Stepwise mutation of a minibinder against a Sphingobacteriaceae thioredoxin

The target, a thiol-disulfide isomerase or thioredoxin from Sphingobacteriaceae: MSRFADLKLATEYAKAIQLSIGKTLDFTQTDDKGNEFKLSSLKGKYVLVDFWASWCVPCRAENPNLLKAYHALKDKKFEIVGISLDETKASWLKAVAYDGMPWVQVSDLKGFKNDVAVKFGITAIPQNVLINPEGVIIAKNLRGEDVLNQLSASVK

The starting design, a 76-residue minibinder: MSKLTVKFIDFEDGFGLFIYRDGEIIDYFFYNPESGEIYVSLLENGLAHPAVADTAEDKEEAIEIAKEYVEFLEEQ

In silico complex, binder last:
């Protein structure tokens, strides 16, 4: 008997705001130091908002590309914010340390019931959006060379 | 019967697999040796709800569970 027979995709009945180009993105969630973080505190900057988790193999494999972009743009009006869908703080913070992610990290440790993920209908990861200095989504799902190329074209 | 291929990725805090069918990614497998937890993401039509699928006491057991999971996916 397969030990995997009970794995099922579950679709929550949540009302969701689609992450669409042109929509405004804002949220508040606790950072990895226990402080409240508000995305609006980064108005005036381009922000790549990255939904990930320690158990998300493709998220982890993309981190070197994000790290390259972060360092290439560190002297610009640019930030990265990671929203973790981990359920334990230990797994979350060890992955941050092992992957060398120096940017803002937030989570409420609720997995896919993470309040931001639910609000914006995130049911699979990785996903990311790029917001402009006014908080408007201007790109989605930037990966690999596209991450640095599109960020370099946009960030001033 | 579709054959699956896997790509092994070593992380300092565990290991992962990319699981492919006909060159397209269909699932992932992650083992965390500190918690013993195994996570999978069964993708269907772009929808996934990753969950703890199993636990393993060490990497050798996790590799065996990974082989069983690939066989399970091949039977789908």
């Amino acid at each position: 008997m397969s030990r995997f027979a009970d794995l099922k995709l579950a679709t929550e009945y949540a009302k969701a705001i689609q992450l669409s180009i042109g929509k405004t993105l804002d949220f508040t969630q606790t950072d990895d130091k226990g402080n409240e973080f508000k995305l609006s505190s980064l108005k005036g900057k381009y922000v790549l908002v990255d939904f990930w988790a320690s158990w998300c193999v493709p998220c982890r494999a993309e981190n070197p590309n994000l790290l390259k972009a972060y360092h290439a743009l560190k002297d610009k009006k640019f930030e990265i914010v990671g929203i973790s869908l981990d359920e334990t703080k230990a797994s979350w913070l060890k992955a941050v340390a092992y992957d060398g992610m120096p940017w803002v990290q937030v989570s409420d440790l609720k997995g896919f019931k993470n309040d931001v993920a639910v609000k914006f209908g995130i049911t699979a990861i990785p996903q990311n959006v790029l917001i402009n200095p006014e908080g408007v989504i201007i790109a989605k799902n930037l990966r690999g060379e596209d991450v640095l190329n599109q960020l370099s074209a946009s960030v001033k | 019967m579709s054959k699956l291929t896997v790509k092994f990725i070593d992380f300092e805090d565990g290991f992962g697999l990319f699981i492919y069918r006909d060159g397209e990614i269909i699932d992932y497998f992650f083992y965390n040796p500190e918690s013993g937890e195994i996570y999978v993401s069964l993708l269907e039509n772009g929808l996934a709800h990753p969950a703890v699928a199993d636990t393993a006491e060490d990497k050798e057991e996790a590799i065996e569970i990974a082989k069983e999971y690939v066989e399970f996916l091949e039977e789908q």

The site on the target includes the hydrophobic residues W55, V57 and P58, a helix bearing K94 and Y98, the segment from T123 to Q127, and an N-terminal stretch with F4, L7 and K8. All structures and binding effects here are computed rather than measured, and may be mistaken. The starting design cannot be placed reliably on the target.

Step 1 mutates the binder from Y to F at position 28, Y to I at position 39 and D to R at position 54, and the variant underperforms the start in silico. Two hydroxyls are removed and a charge is reversed, but neither design has dependable contacts to explain the loss.

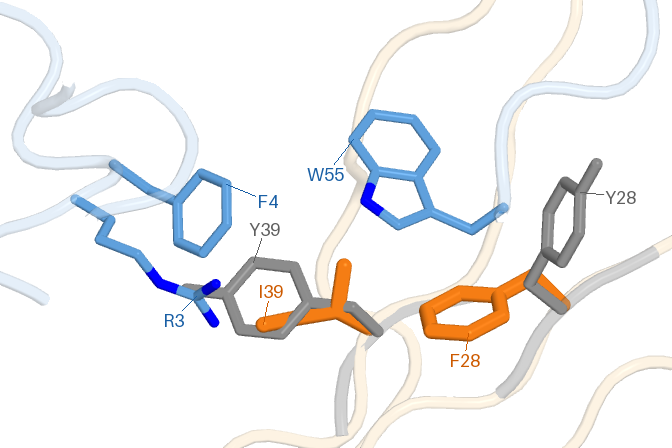
Y to F at position 28 and Y to I at position 39 near target R3, F4 and W55, with the old binder overlaid on the new pose (old side chains gray, new orange, target blue). In every panel, a dashed line is a polar contact in that particular model; the description keeps to bonds found in a majority of the models.

Step 2, E to L at position 12, leaves predicted binding about the same. The leucine, in a binder loop, rests against target Y98, but this hydrophobic contact brings no clear benefit and is not kept.

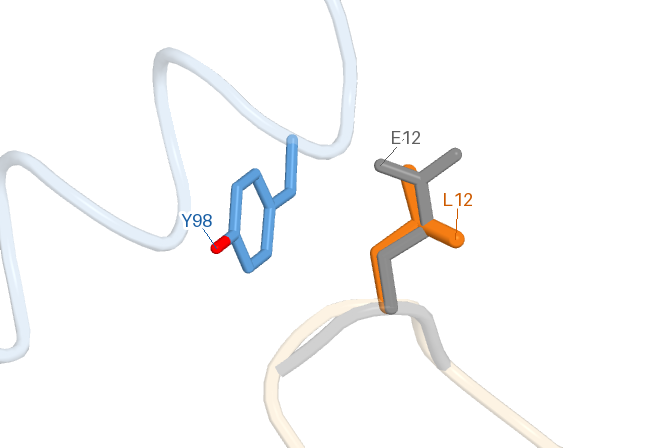
E to L at position 12, with target Y98.

Step 3 pairs I to L at position 9 with Y to N at position 69 and is inferior by the score. The binder's first strand changes conservatively, while its helix loses an aromatic ring. Placement stays uncertain, leaving the cause open.

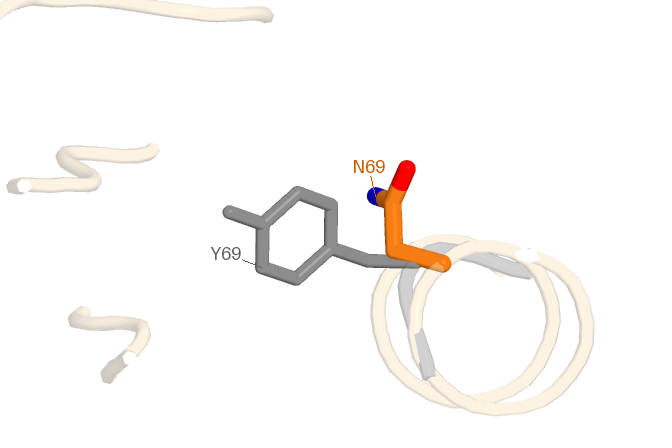
Y to N at position 69, old binder overlaid on the new pose, with no target residue close enough to draw.

With E to F at position 34, step 4 is predicted to bind worse. An acidic loop residue becomes bulky and nonpolar. The charge may be useful, though no reliable pose supports that reading here.

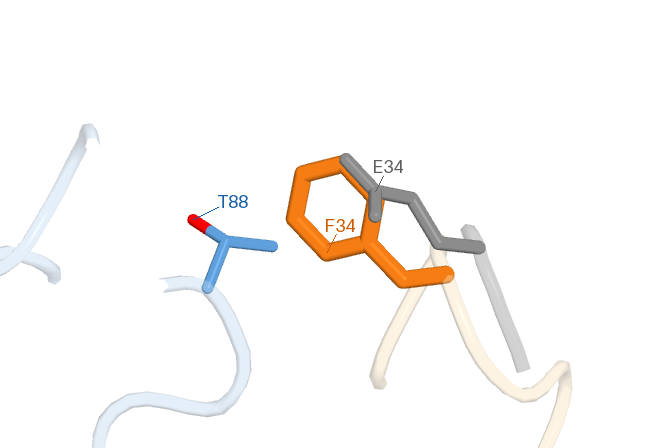
E to F at position 34 near target T88, old binder overlaid on the new pose.

Step 5, E to S at position 68, is about level with the start in silico. Shortening and neutralizing this helix side chain leaves the binder's placement unresolved.

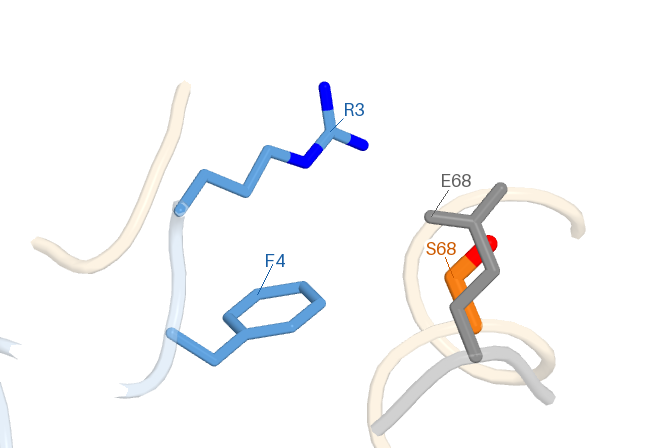
E to S at position 68, with target R3 and F4.

Step 6 introduces Y to E at position 39 and underperforms in silico, again without a settled pose. Both replacements of this fourth-strand tyrosine accompany a loss, suggesting that its ring is useful. The start remains the best design so far.

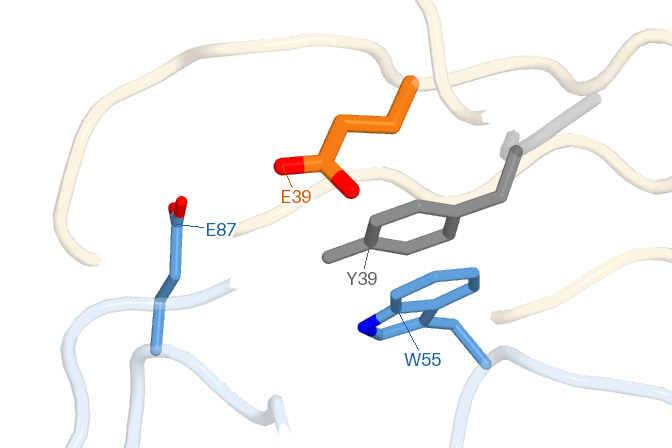
Y to E at position 39, with target W55 and E87.

Step 7 combines F to L at position 11 with F to Y at position 72 and is predicted to bind better. A credible pose emerges, with binder L11 on the first strand against target R60 and Y98, and binder Y72 on the helix against target S2 and F4. The smaller leucine may fit more easily, while tyrosine offers aromatic packing with a polar tip. Neither is tested alone, and both are carried forward.

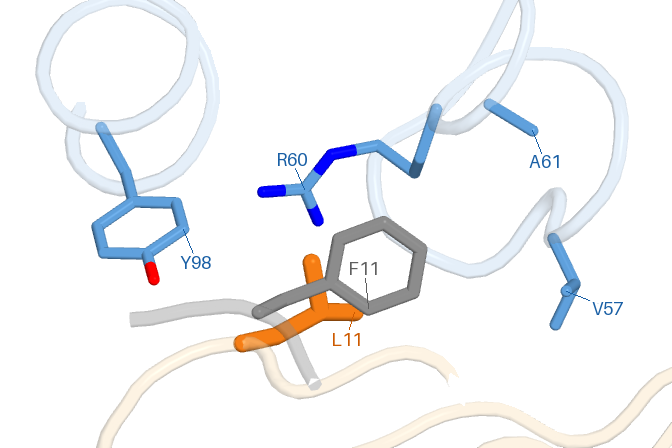
F to L at position 11, with target V57, R60, A61 and Y98.

Step 8, D to S at position 58, makes little difference by the score. Neither loop residue holds a lasting contact with the target. Binder L42 gains packing with target T11, but the mutation is not kept.

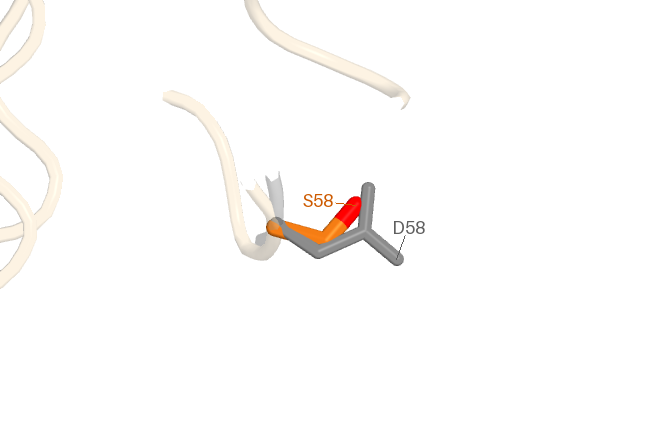
D to S at position 58, with no target residue close enough to draw.

Step 9 makes L to A at position 17, S to T at position 35 and L to M at position 47, and is predicted to bind far worse. Beforehand, binder L17 grazes target V57, binder S35 has no stable partner, and binder L47 lies along target A124 to Q127. Afterwards the pose is unreliable. Truncating L17 might destabilize the binder's sheet, but the three effects cannot be separated.

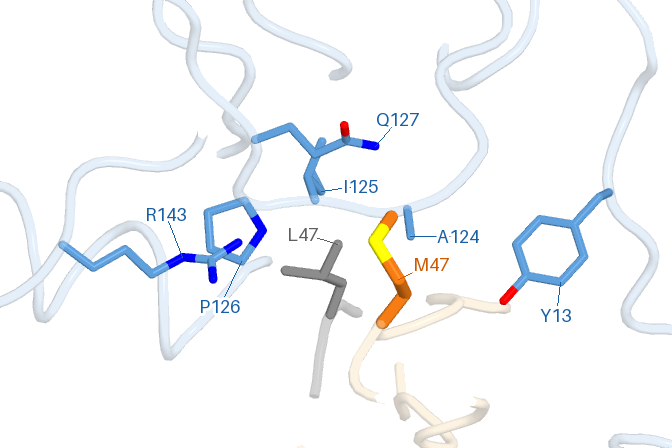
L to M at position 47, with target A124, I125, P126 and Q127.

Step 10 brings L to E at position 42, L to M at position 47 and A to E at position 51, and is superior by the score. Binder E42 packs against target L9, which the leucine only brushed. Binder M47 keeps most of its predecessor's contacts, and binder E51 just reaches target L7 and K8. Elsewhere the binder gains packing with target V57 and P58 and a hydrogen bond to the target W55 backbone, while losing contacts with target Y98 and F112. All three mutations are kept, so methionine alone is unlikely to explain step 9.

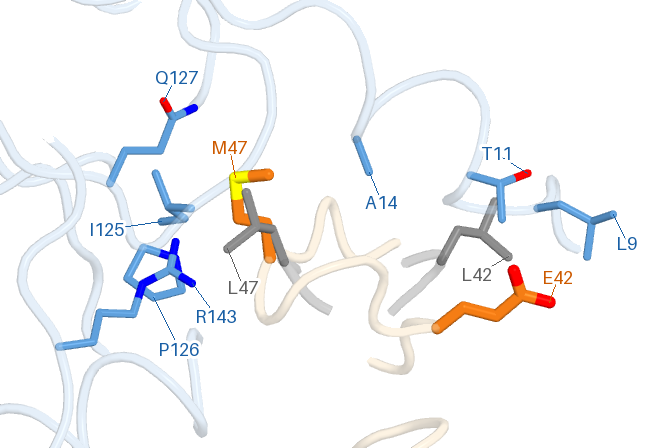
L to M at position 47 and L to E at position 42, with target L9, T11, I125 and Q127.

Step 11, with E to N at position 12, F to W at position 29 and A to S at position 53, greatly underperforms the best design so far in silico. Previously, binder E12 engages target Y98, binder F29 skims target V57, and binder A53 sits against target F4 and L7. The pose now becomes uncertain. Serine may suit that nonpolar patch poorly, or tryptophan may crowd the binder's fold.

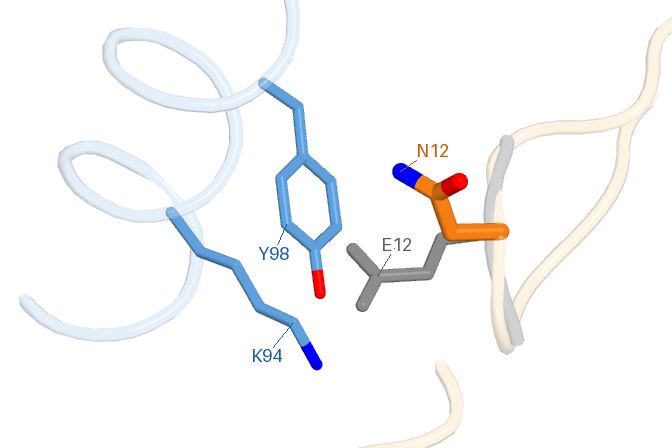
E to N at position 12, with target K94 and Y98.

Step 12 applies G to E at position 16, F to A at position 30 and L to F at position 43, with little change in predicted binding. Alanine gives up the ring's contacts with target S54, W55 and V57. Binder F43 covers target C56 and V57 as well as P58, and binder E16 lightly meets target W55 and S91. The pose shifts, and new packing elsewhere on target W55 may offset losses that include binder E12's hold on target Y98. The mutations are not kept.

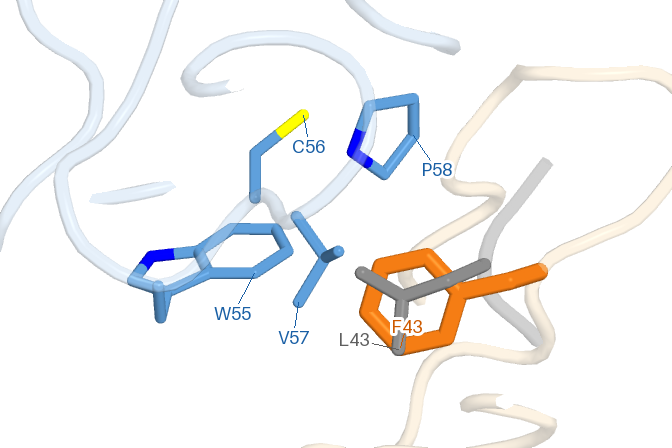
L to F at position 43 near target W55 to P58, old binder overlaid on the new pose.

Step 13 comprises N to E at position 45, M to K at position 47 and A to W at position 48, and is far inferior by the score. Before mutation, binder A48 forms a backbone-to-backbone hydrogen bond with target I125, and the binder N45 backbone bonds to target R143. No trustworthy pose remains. Tryptophan may obstruct the close backbone approach, and lysine puts a charge where methionine meets nonpolar target A124 and I125.

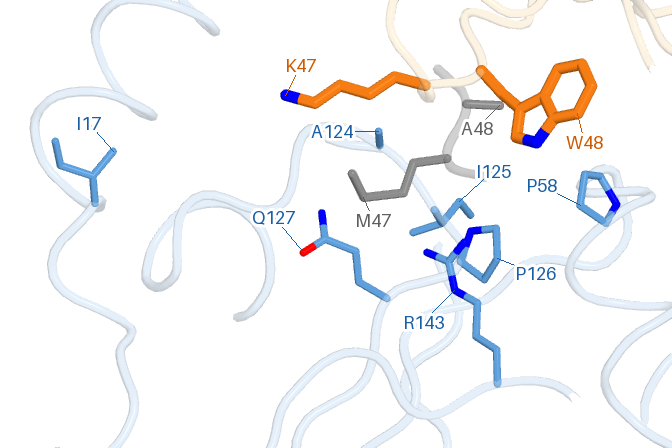
M to K at position 47 and A to W at position 48, with target P58, A124 to Q127 and R143.

In step 14, E to Y at position 34, A to W at position 48 and E to D at position 51 give a design predicted to bind far worse. Binder E34 had formed a salt bridge with target K94, which tyrosine cannot replace, whereas binder E51 had only marginal contacts. The pose is again lost with W48 present, casting suspicion on that residue without isolating it.

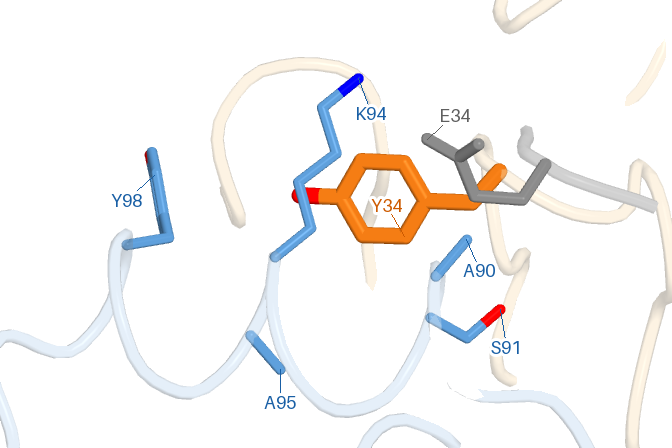
E to Y at position 34, with target A90, S91, K94 and Y98.

Step 15, E to I at position 51, outperforms the best design so far in silico by a wide margin and is kept. Where glutamate hardly reaches target L7 and K8, isoleucine packs against both. Its branched, nonpolar side chain probably suits the binder's fifth strand as well as the target's leucine and the aliphatic part of its lysine. Target K8 also gains a salt bridge with binder D27 and a hydrogen bond with the binder S41 backbone, although some contacts with target W55, P58 and R143 disappear.

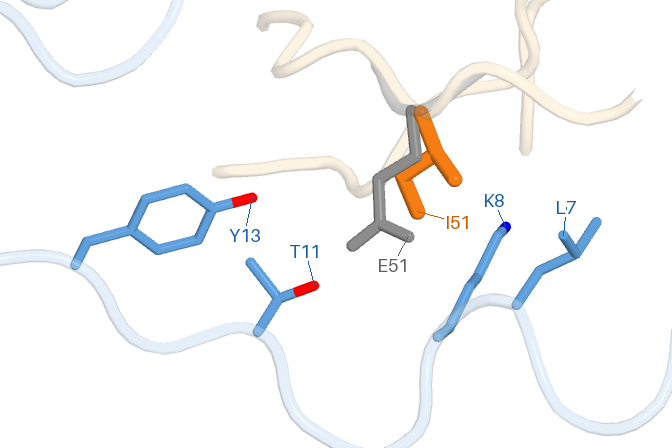
E to I at position 51, with target L7, K8, T11 and Y13.

Step 16, E to G at position 12, is predicted to bind better and is kept. Packing against target Y98 gives way to a hydrogen bond from the binder backbone. Glutamate makes such a bond in an earlier design, so glycine may simply make the required loop shape easier to adopt. This would fit the lack of gain from leucine in step 2.

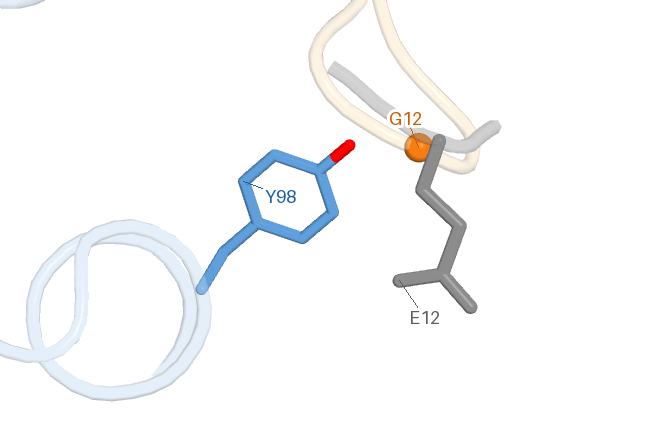
E to G at position 12, with target Y98.

The best design overall comes from step 16 and carries L11, G12, E42, M47, I51 and Y72. It has a confidently modelled interface and is predicted to bind far better than the start.

Its sequence: MSKLTVKFIDLGDGFGLFIYRDGEIIDYFFYNPESGEIYVSELENGMAHPIVADTAEDKEEAIEIAKEYVEYLEEQ

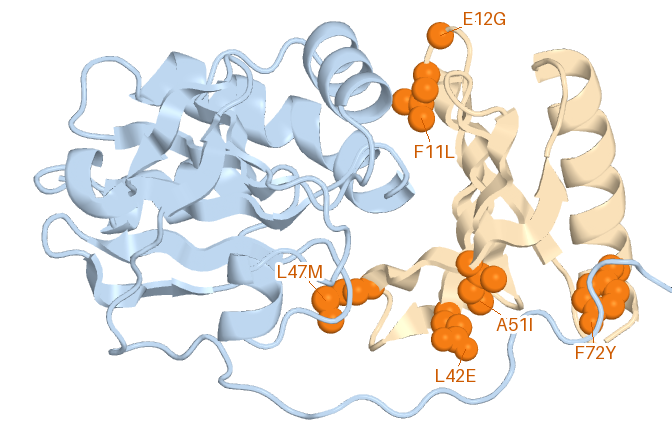
The final complex, with the target pale blue, the binder pale orange and side chains that differ from the start as orange spheres.

The predictions favor a binder that covers the target's N-terminal stretch with nonpolar side chains. The clearest case is binder I51 against target L7 and K8, accompanied in the model by binder I65, Y69 and Y72 around target F4. Aromatic binder residues F18, Y28, F30 and Y39 cover the target's W55, V57 and P58 patch, while binder M47 and a small A48 lie along the segment around target I125. Acidic binder residues meet the target's positive charges: D13 and E34 at K94, D27 at K8, and D54 and E68 at R3. Most of these contacts are not tested individually. Near target R60 and Y98, the predictions favor glycine at binder position 12 and, less certainly, leucine at 11. They argue against glutamate at 39 or 51 and an aromatic residue at 34 and, from combined mutations only, against bulk at 48 or a positive charge at 47.